# Nanobody mutations against a Nocardia PemK/MazF family toxin

The starting design was a 122-residue nanobody, modelled against a helix and a neighbouring loop of a type II toxin-antitoxin system PemK/MazF family toxin from Nocardia. Every structure and binding outcome here was computed, not measured.

Target sequence: MTPKQGQIWTSTSRLTNETTRVAIVDSDLIAQARQRVIVAPVRPIREVPTALQLLTATAPDGQAVAIYDLVIVAKDTLTEHVGDLSSDALEQVKVALRARFDL

Starting binder: QVQLVESGGGMVQPGGSLRLSCAASGFTDDAFLMSWVRRAPGKGPEWVSTIFGKTGRTYYADSVKGRFTISRDNAKNTLYLQMNSLKPEDTALYYCARLTYSGSSGSLSVYWGQGTQVTVSS

Computed backbone of the complex, before any changes:
Amino acid sequence: MTPKQGQIWTSTSRLTNETTRVAIVDSDLIAQARQRVIVAPVRPIREVPTALQLLTATAPDGQAVAIYDLVIVAKDTLTEHVGDLSSDALEQVKVALRARFDL
Amino acid sequence: QVQLVESGGGMVQPGGSLRLSCAASGFTDDAFLMSWVRRAPGKGPEWVSTIFGKTGRTYYADSVKGRFTISRDNAKNTLYLQMNSLKPEDTALYYCARLTYSGSSGSLSVYWGQGTQVTVSS
Repeated sequence: MTPKQGQIWTSTSRLTNETTRVAIVDSDLIAQARQRVIVAPVRPIREVPTALQLLTATAPDGQAVAIYDLVIVAKDTLTEHVGDLSSDALEQVKVALRARFDL
Repeated sequence: QVQLVESGGGMVQPGGSLRLSCAASGFTDDAFLMSWVRRAPGKGPEWVSTIFGKTGRTYYADSVKGRFTISRDNAKNTLYLQMNSLKPEDTALYYCARLTYSGSSGSLSVYWGQGTQVTVSS
């Protein structure tokens, strides 16, 4: 399965073997064309610092997409597609990206 | 001390309208963005709308597009949410939130109001 924007995947670090959840932030064109993609961690809302609460998008099960902590990962570390962001959550991603990059 | 105070909530029948206000006081720095977030009974917080301070650009959740309008009056330091064609599903406690620089913390901070209740029922 090819990663697409708004999908939630498990990602396993080659360095630590730790598995985390990430949301795909890159556009589908970039995610298809490149070996590395920009993702955001999906973490419990209680772990989001107060100062950064508006730089997130809503994820299922009381979680938040941490747009303030964008990372680049190799696509082959994405092991399982486990969920999808809603259309409203994708709008929040766009709001948070504009805030992060002053666009 | 900084403060956000929401007002304008109330009871209204389906199809009706309300205008919410969020008055900001004590802030020395401009808002980077302001948002409306609502919490319906038994549910977690739901993002409604955002306006950016610099550009005035606006964003809306799909469930409210075409019915709600976010705006602000910089002279009055007040954020608004005009809510038209209200539905029972819009019943919630509505909060305003402000992302801005905090001189006391030396960093960005989010501030929340207390919320104002909107109830849509026949």

Numbering runs sequentially along each chain, not by an antibody scheme. Along the target helix, binder W47 lay against E91 and Q92, binder T50, F52, R57 and Y59 covered the patch around V95 and R98, and binder F32 met A99. At the target loop, binder L33, A97 and V110 gathered around L54, while binder W112 hydrogen-bonded to Q53.

Each step made one mutation in the reference, the best binder so far, which was initially the starting design.

## Step 1: A97→L

Bearing the A97→L substitution, the binder was predicted to bind far less strongly. In CDR3, A97 had rested against target L54, and with leucine no reliable pose emerged. The space beside L54 probably could not take the larger side chain, and A97 stayed.

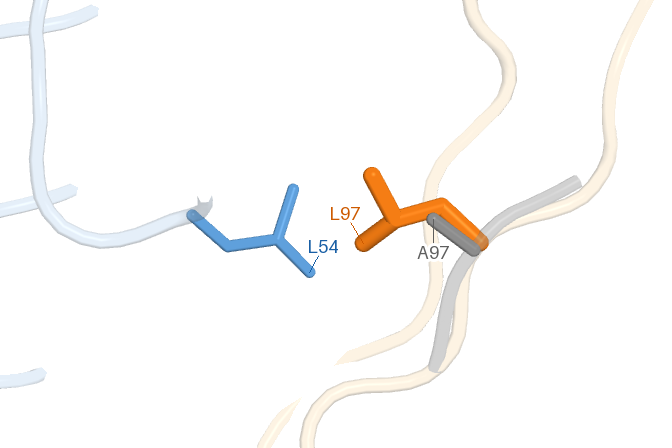
A97→L laid onto the reference pose near target L54, with the old side chain gray, the new one orange and target residues blue. Dashes in these pictures mark polar contacts in a single prediction; the text goes by what most predictions agree on, which may be fewer bonds.

## Step 2: S35→D

The S35→D variant, modelled with the target, was seemingly a weaker binder and was dropped. S35 in CDR1 had only grazed target L54, and the aspartate variant could not be placed with confidence. A charge so near a hydrophobic contact may have been costly to bury.

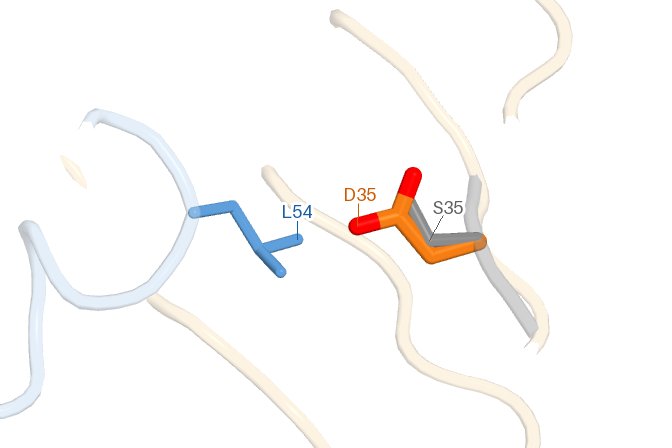
S35→D laid onto the reference pose, beside target L54.

## Step 3: Y59→V

Note: Y59→V was expected to weaken the complex greatly, so the reference stood. The CDR2 tyrosine had lain against target V95 and R98 and hydrogen-bonded to R98. Valine has neither the reach nor the polar group for that, which may explain why its pose was uncertain.

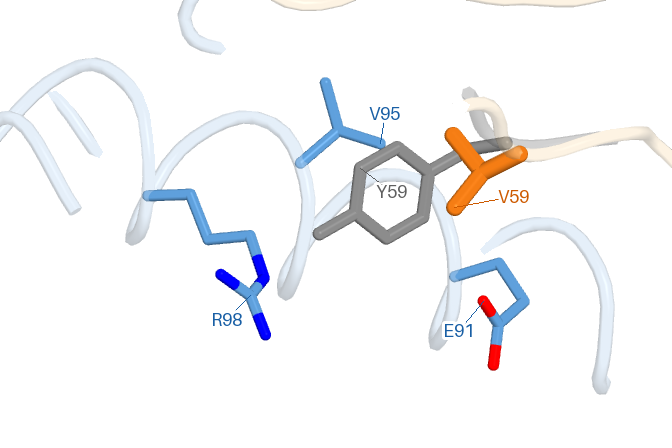
Y59→V with target E91, V95 and R98.

## Step 4: F32→I

The F32→I mutant looked like a large improvement in the prediction and became the reference. This CDR1 position touched target A99 both before and after, so the contacts did not explain the gain. The smaller aliphatic side chain may simply have fitted better against the helix.

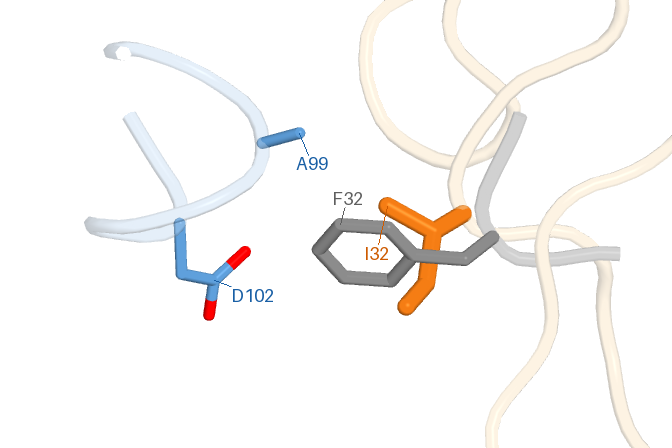
F32→I with target A99 and D102.

## Step 5: L108→V

With L108→V, the binder was computed to bind less strongly than the new reference, and the mutation was left out. L108 in CDR3 had brushed target A51, L52 and L55, whereas valine brushed only A51. Even light hydrophobic coverage of this loop seemed to count.

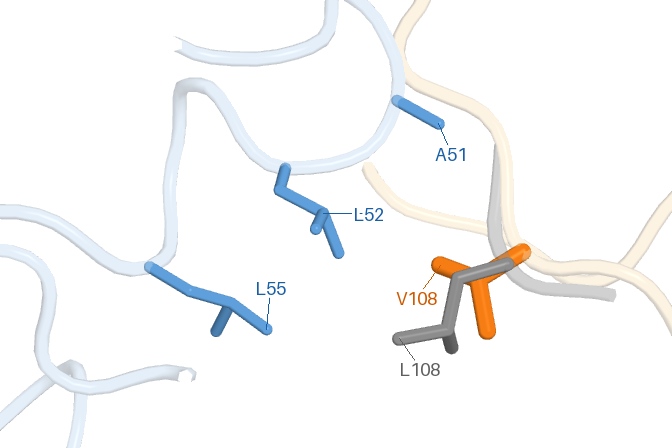
L108→V with target A51, L52 and L55.

## Step 6: Y59→D

The modelled Y59→D variant appeared to be a much weaker binder and was set aside. Tyrosine's contacts with target V95 and R98 gave way to an unreliable pose. Aspartate could in principle attract R98, but it was probably too short and polar to cover V95, and target E91 may have repelled it.

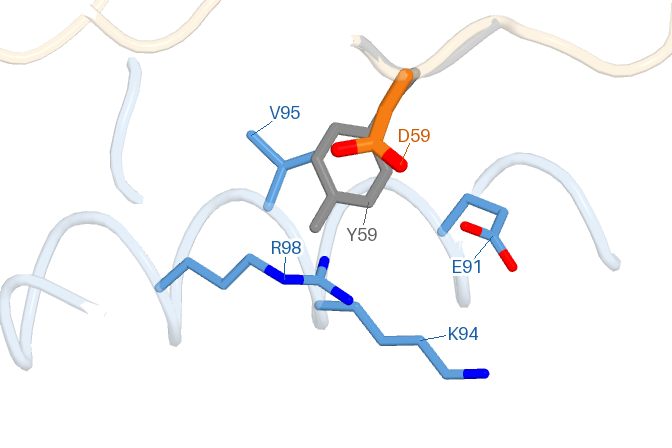
Y59→D with target E91, K94, V95 and R98.

## Step 7: S109→W

Note: S109→W was expected to weaken the complex and was not kept. The CDR3 serine had scarcely reached target A51, while tryptophan pressed against target T50 and A51. More contact thus came with a poorer result, for reasons the contacts did not reveal.

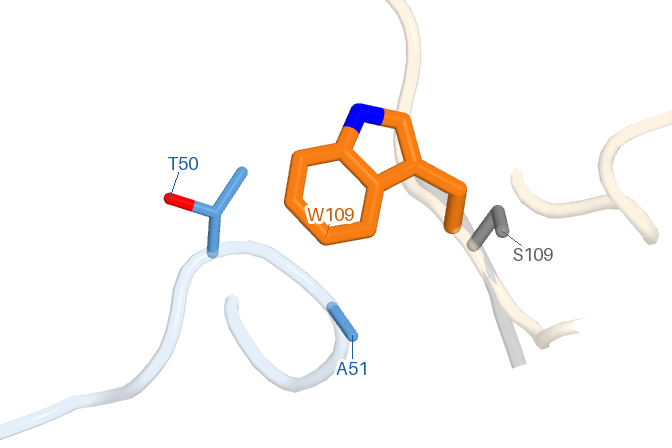
S109→W with target T50 and A51.

## Step 8: F52→V

Honestly, the F52→V mutant looked like a long step backward in the model. The CDR2 phenylalanine had covered target V95, R98 and A99, but valine only skimmed target L103. Elsewhere, binder L33 gained contact with target V95 and A99, and binder W47 with target D88, while binder W112 lost its packing against target L54. The gains apparently could not replace the ring, and F52 stayed.

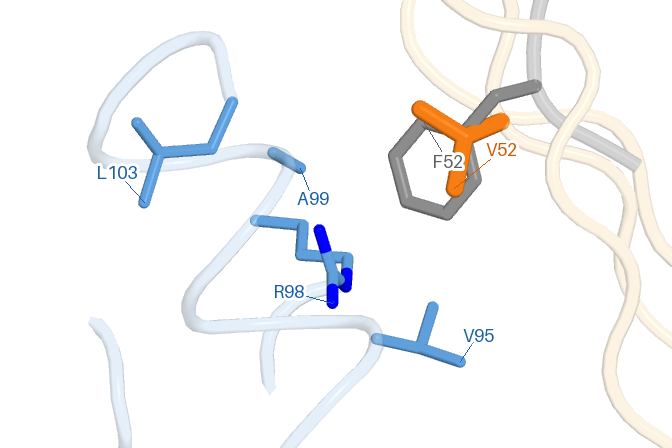
F52→V with target V95, R98, A99 and L103.

## Step 9: R57→K

Bearing R57→K, the binder was predicted to bind less strongly, leaving the reference unchanged. R57 in CDR2 had leaned on target R98 despite their shared positive charge. Lysine lost that packing but kept its charge nearby, presumably leaving repulsion with less to offset it.

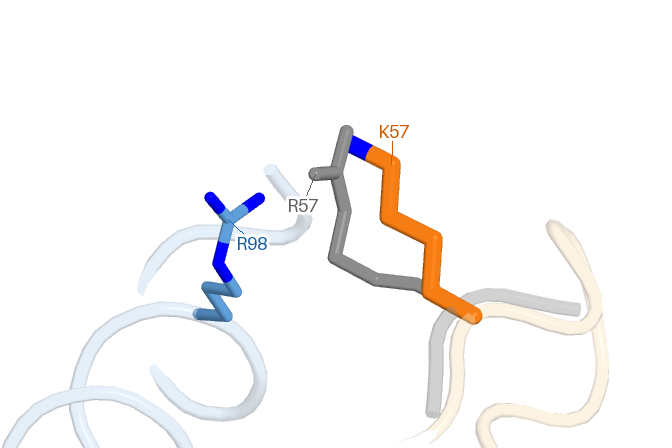
R57→K with target R98.

## Step 10: L99→Y

The L99→Y variant, modelled in complex, was seemingly a far weaker binder and was discarded. L99 in CDR3 had nestled against target L54 and L55, whereas tyrosine gave no trustworthy pose. Its long, rigid ring and hydroxyl may have suited that leucine patch poorly.

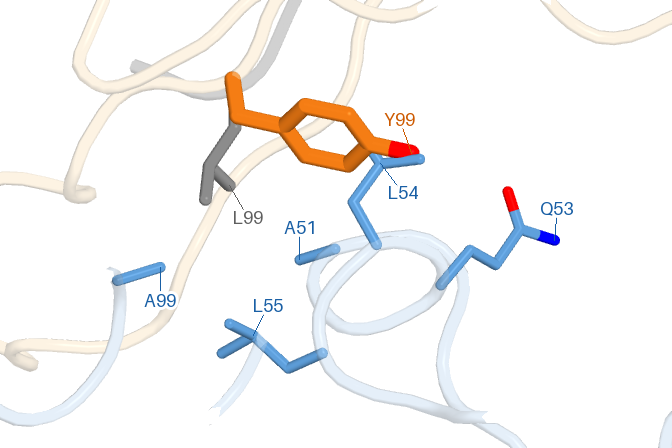
L99→Y laid onto the reference pose, with target A51, Q53, L54, L55 and A99.

## Step 11: F52→I

Note: F52→I was expected to weaken the complex severely and was not adopted. Phenylalanine's packing on target V95, R98 and A99 faded to glancing contact with those residues and L103, although binder K54 gained contact with target D102. Isoleucine, like valine, branches next to the backbone, so shape seemed to matter as well as hydrophobicity.

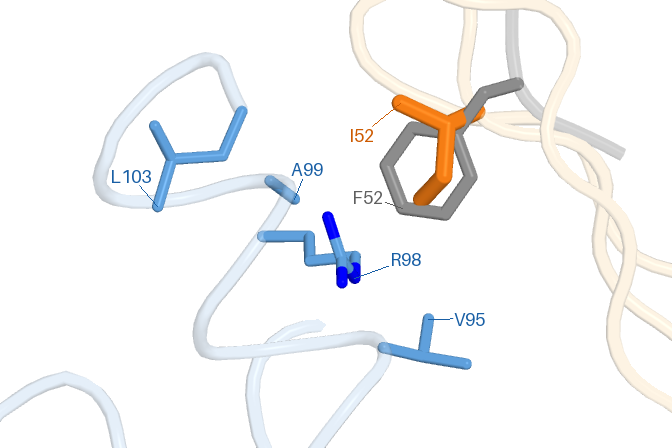
F52→I with target V95, R98, A99 and L103.

## Step 12: L33→W

Frankly, the L33→W mutant looked like a major setback in the prediction. L33 in CDR1 had sat against target L54, and with tryptophan the binder found no convincing placement. The bulky indole probably crowded that contact, and L33 was retained.

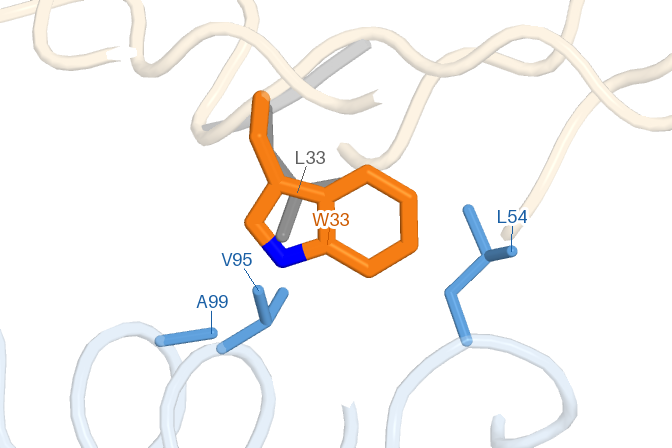
L33→W laid onto the reference pose, with target L54, V95 and A99.

## Step 13: I32→W

Carrying I32→W, the binder was computed to bind less strongly, so I32 remained. Isoleucine had met target A99, whereas tryptophan lay against target L55 and R100 in a different pose. Both aromatic residues had now trailed isoleucine, suggesting that this position preferred less bulk.

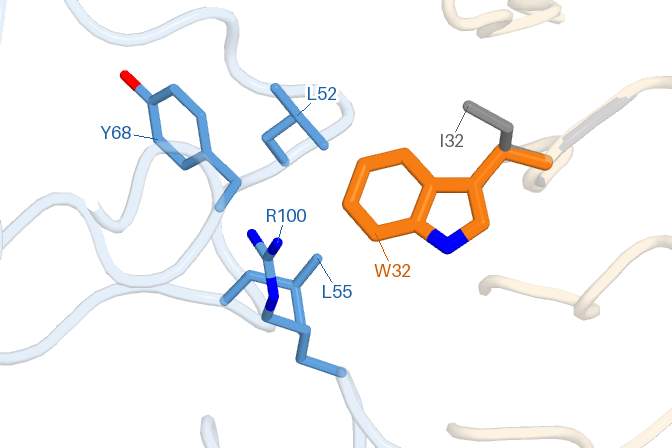
I32→W with the reference binder laid onto the new pose, showing target L52, L55, Y68 and R100.

## Step 14: F52→L

The modelled F52→L variant seemed about the same as a binder, and the reference kept F52. Of the ring's target partners V95, R98 and A99, leucine retained packing only with R98, while binder K54 gained contact with target D102. That gain had also appeared with isoleucine, so it could not by itself explain the tolerance. More plausibly, leucine fitted because it branches farther from the backbone, as phenylalanine does.

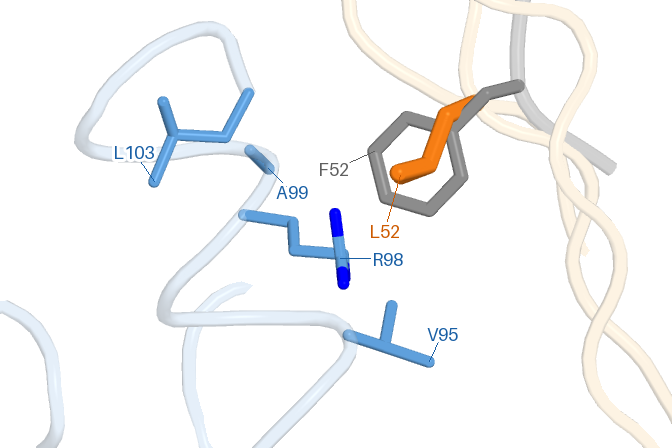
F52→L with target V95, R98, A99 and L103.

## Step 15: Y59→H

Note: Y59→H was expected to strengthen the complex, and it joined I32 in the reference. Tyrosine had engaged target V95 and R98, whereas histidine kept V95 and both touched and hydrogen-bonded to target E91. The smaller polar ring seemed to preserve the cover that valine and aspartate could not supply, while giving the glutamate a partner.

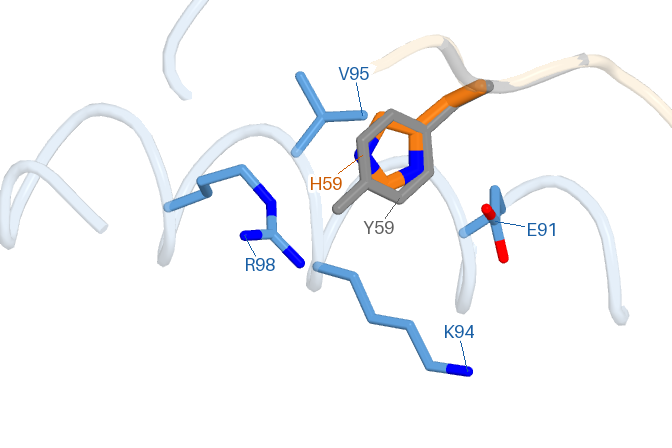
Y59→H with target E91, K94, V95 and R98.

## Step 16: H59→R

Honestly, the H59→R mutant looked like a large step backward in the model, and H59 stayed. Histidine's contacts with target E91 and V95 were replaced by an uncertain pose. Arginine might have paired with E91, but its long, positive side chain was perhaps unwelcome near target K94 and R98.

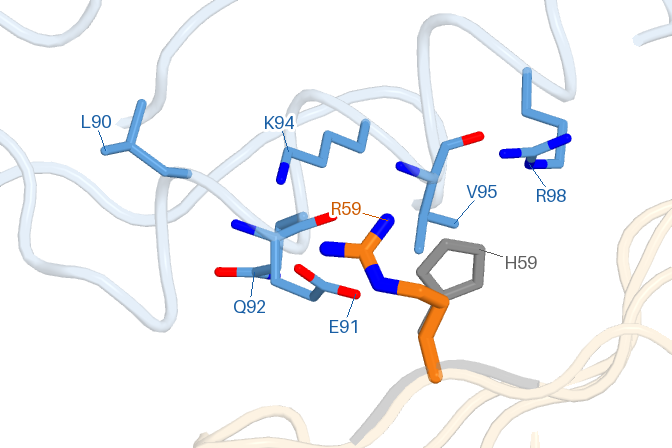
H59→R laid onto the reference pose, with target residues including E91, K94, V95 and R98.

## Step 17: L99→W

With L99→W, the binder was predicted to bind far less strongly, and the reference held. In this reference, L99 had rested on target L55, while the tryptophan variant could not be positioned reliably. As with tyrosine, a large ring was probably more than the loop could accommodate.

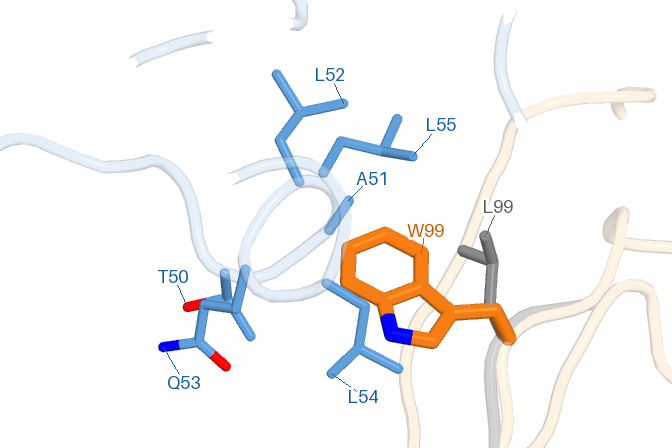
L99→W laid onto the reference pose, with target T50 through L55.

## Step 18: L99→V

The L99→V variant, modelled with the target, appeared to be a much weaker binder and was dropped. The pose changed, with valine meeting target L52 where leucine had met L55. Smaller and larger replacements had all fared badly, pointing to a need for leucine's size and shape.

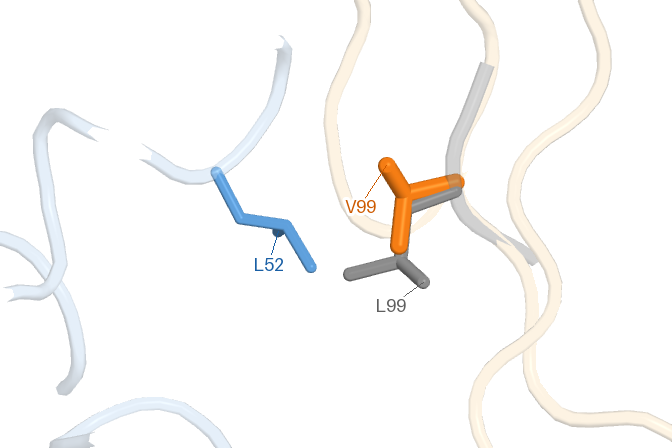
L99→V with the reference binder laid onto the new pose, showing target L52.

## Step 19: R57→D

Note: R57→D was expected to strengthen the complex, and it entered the reference. Aspartate kept contact with target R98 and turned a pairing of like charges into a salt bridge. Binder L99 also regained contact with target L54. Charge complementarity was the likeliest reason, since both arginine and lysine did less well here.

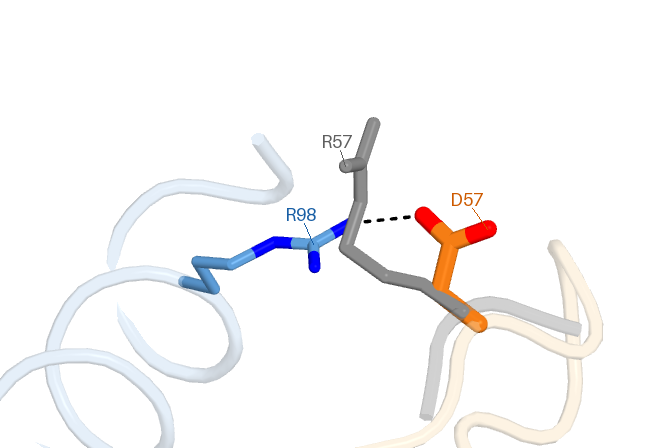
R57→D with target R98.

## The resulting design

The best design overall carried F32→I, Y59→H and R57→D. It was predicted to bind far better than the start, with a confidently modelled interface. In that model, binder H59 hydrogen-bonded to target E91 and R98, and binder K54 formed a salt bridge with target D102.

Final binder: QVQLVESGGGMVQPGGSLRLSCAASGFTDDAILMSWVRRAPGKGPEWVSTIFGKTGDTHYADSVKGRFTISRDNAKNTLYLQMNSLKPEDTALYYCARLTYSGSSGSLSVYWGQGTQVTVSS

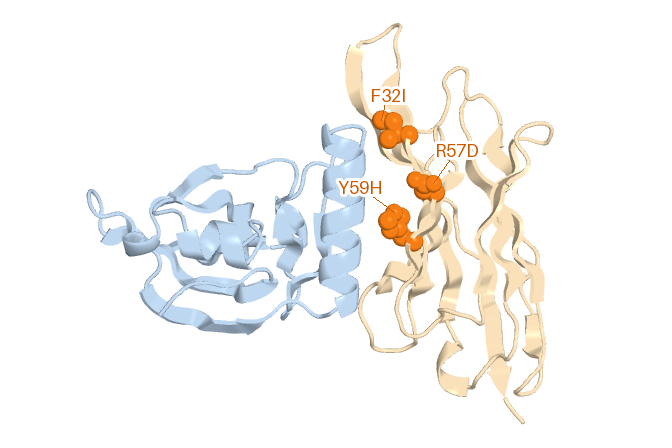
The whole final complex, with the target pale blue, the binder pale orange and the side chains changed by F32→I, Y59→H and R57→D as orange spheres.

## What this target wants from a binder

Along the target helix, the predictions favored hydrophobic cover for V95 and A99 and polar partners for E91 and R98. On the binder, that meant isoleucine over an aromatic ring at 32, and phenylalanine or leucine at 52, avoiding valine and isoleucine there. Position 57 did best with a negative charge facing target R98. Position 59 did best with a hydrogen-bonding ring, histidine ahead of tyrosine, while valine, aspartate and arginine were strongly disfavored.

At the target loop around L54 and L55, the predictions favored a close aliphatic fit, with binder leucines at 33, 99 and 108 and small, uncharged residues at 35, 97 and 109. Binder W47, T50, D62, V110 and W112 also supported the modelled interface, but were never varied. The changes to avoid near this loop were added bulk, shortened leucines and a charge beside target L54.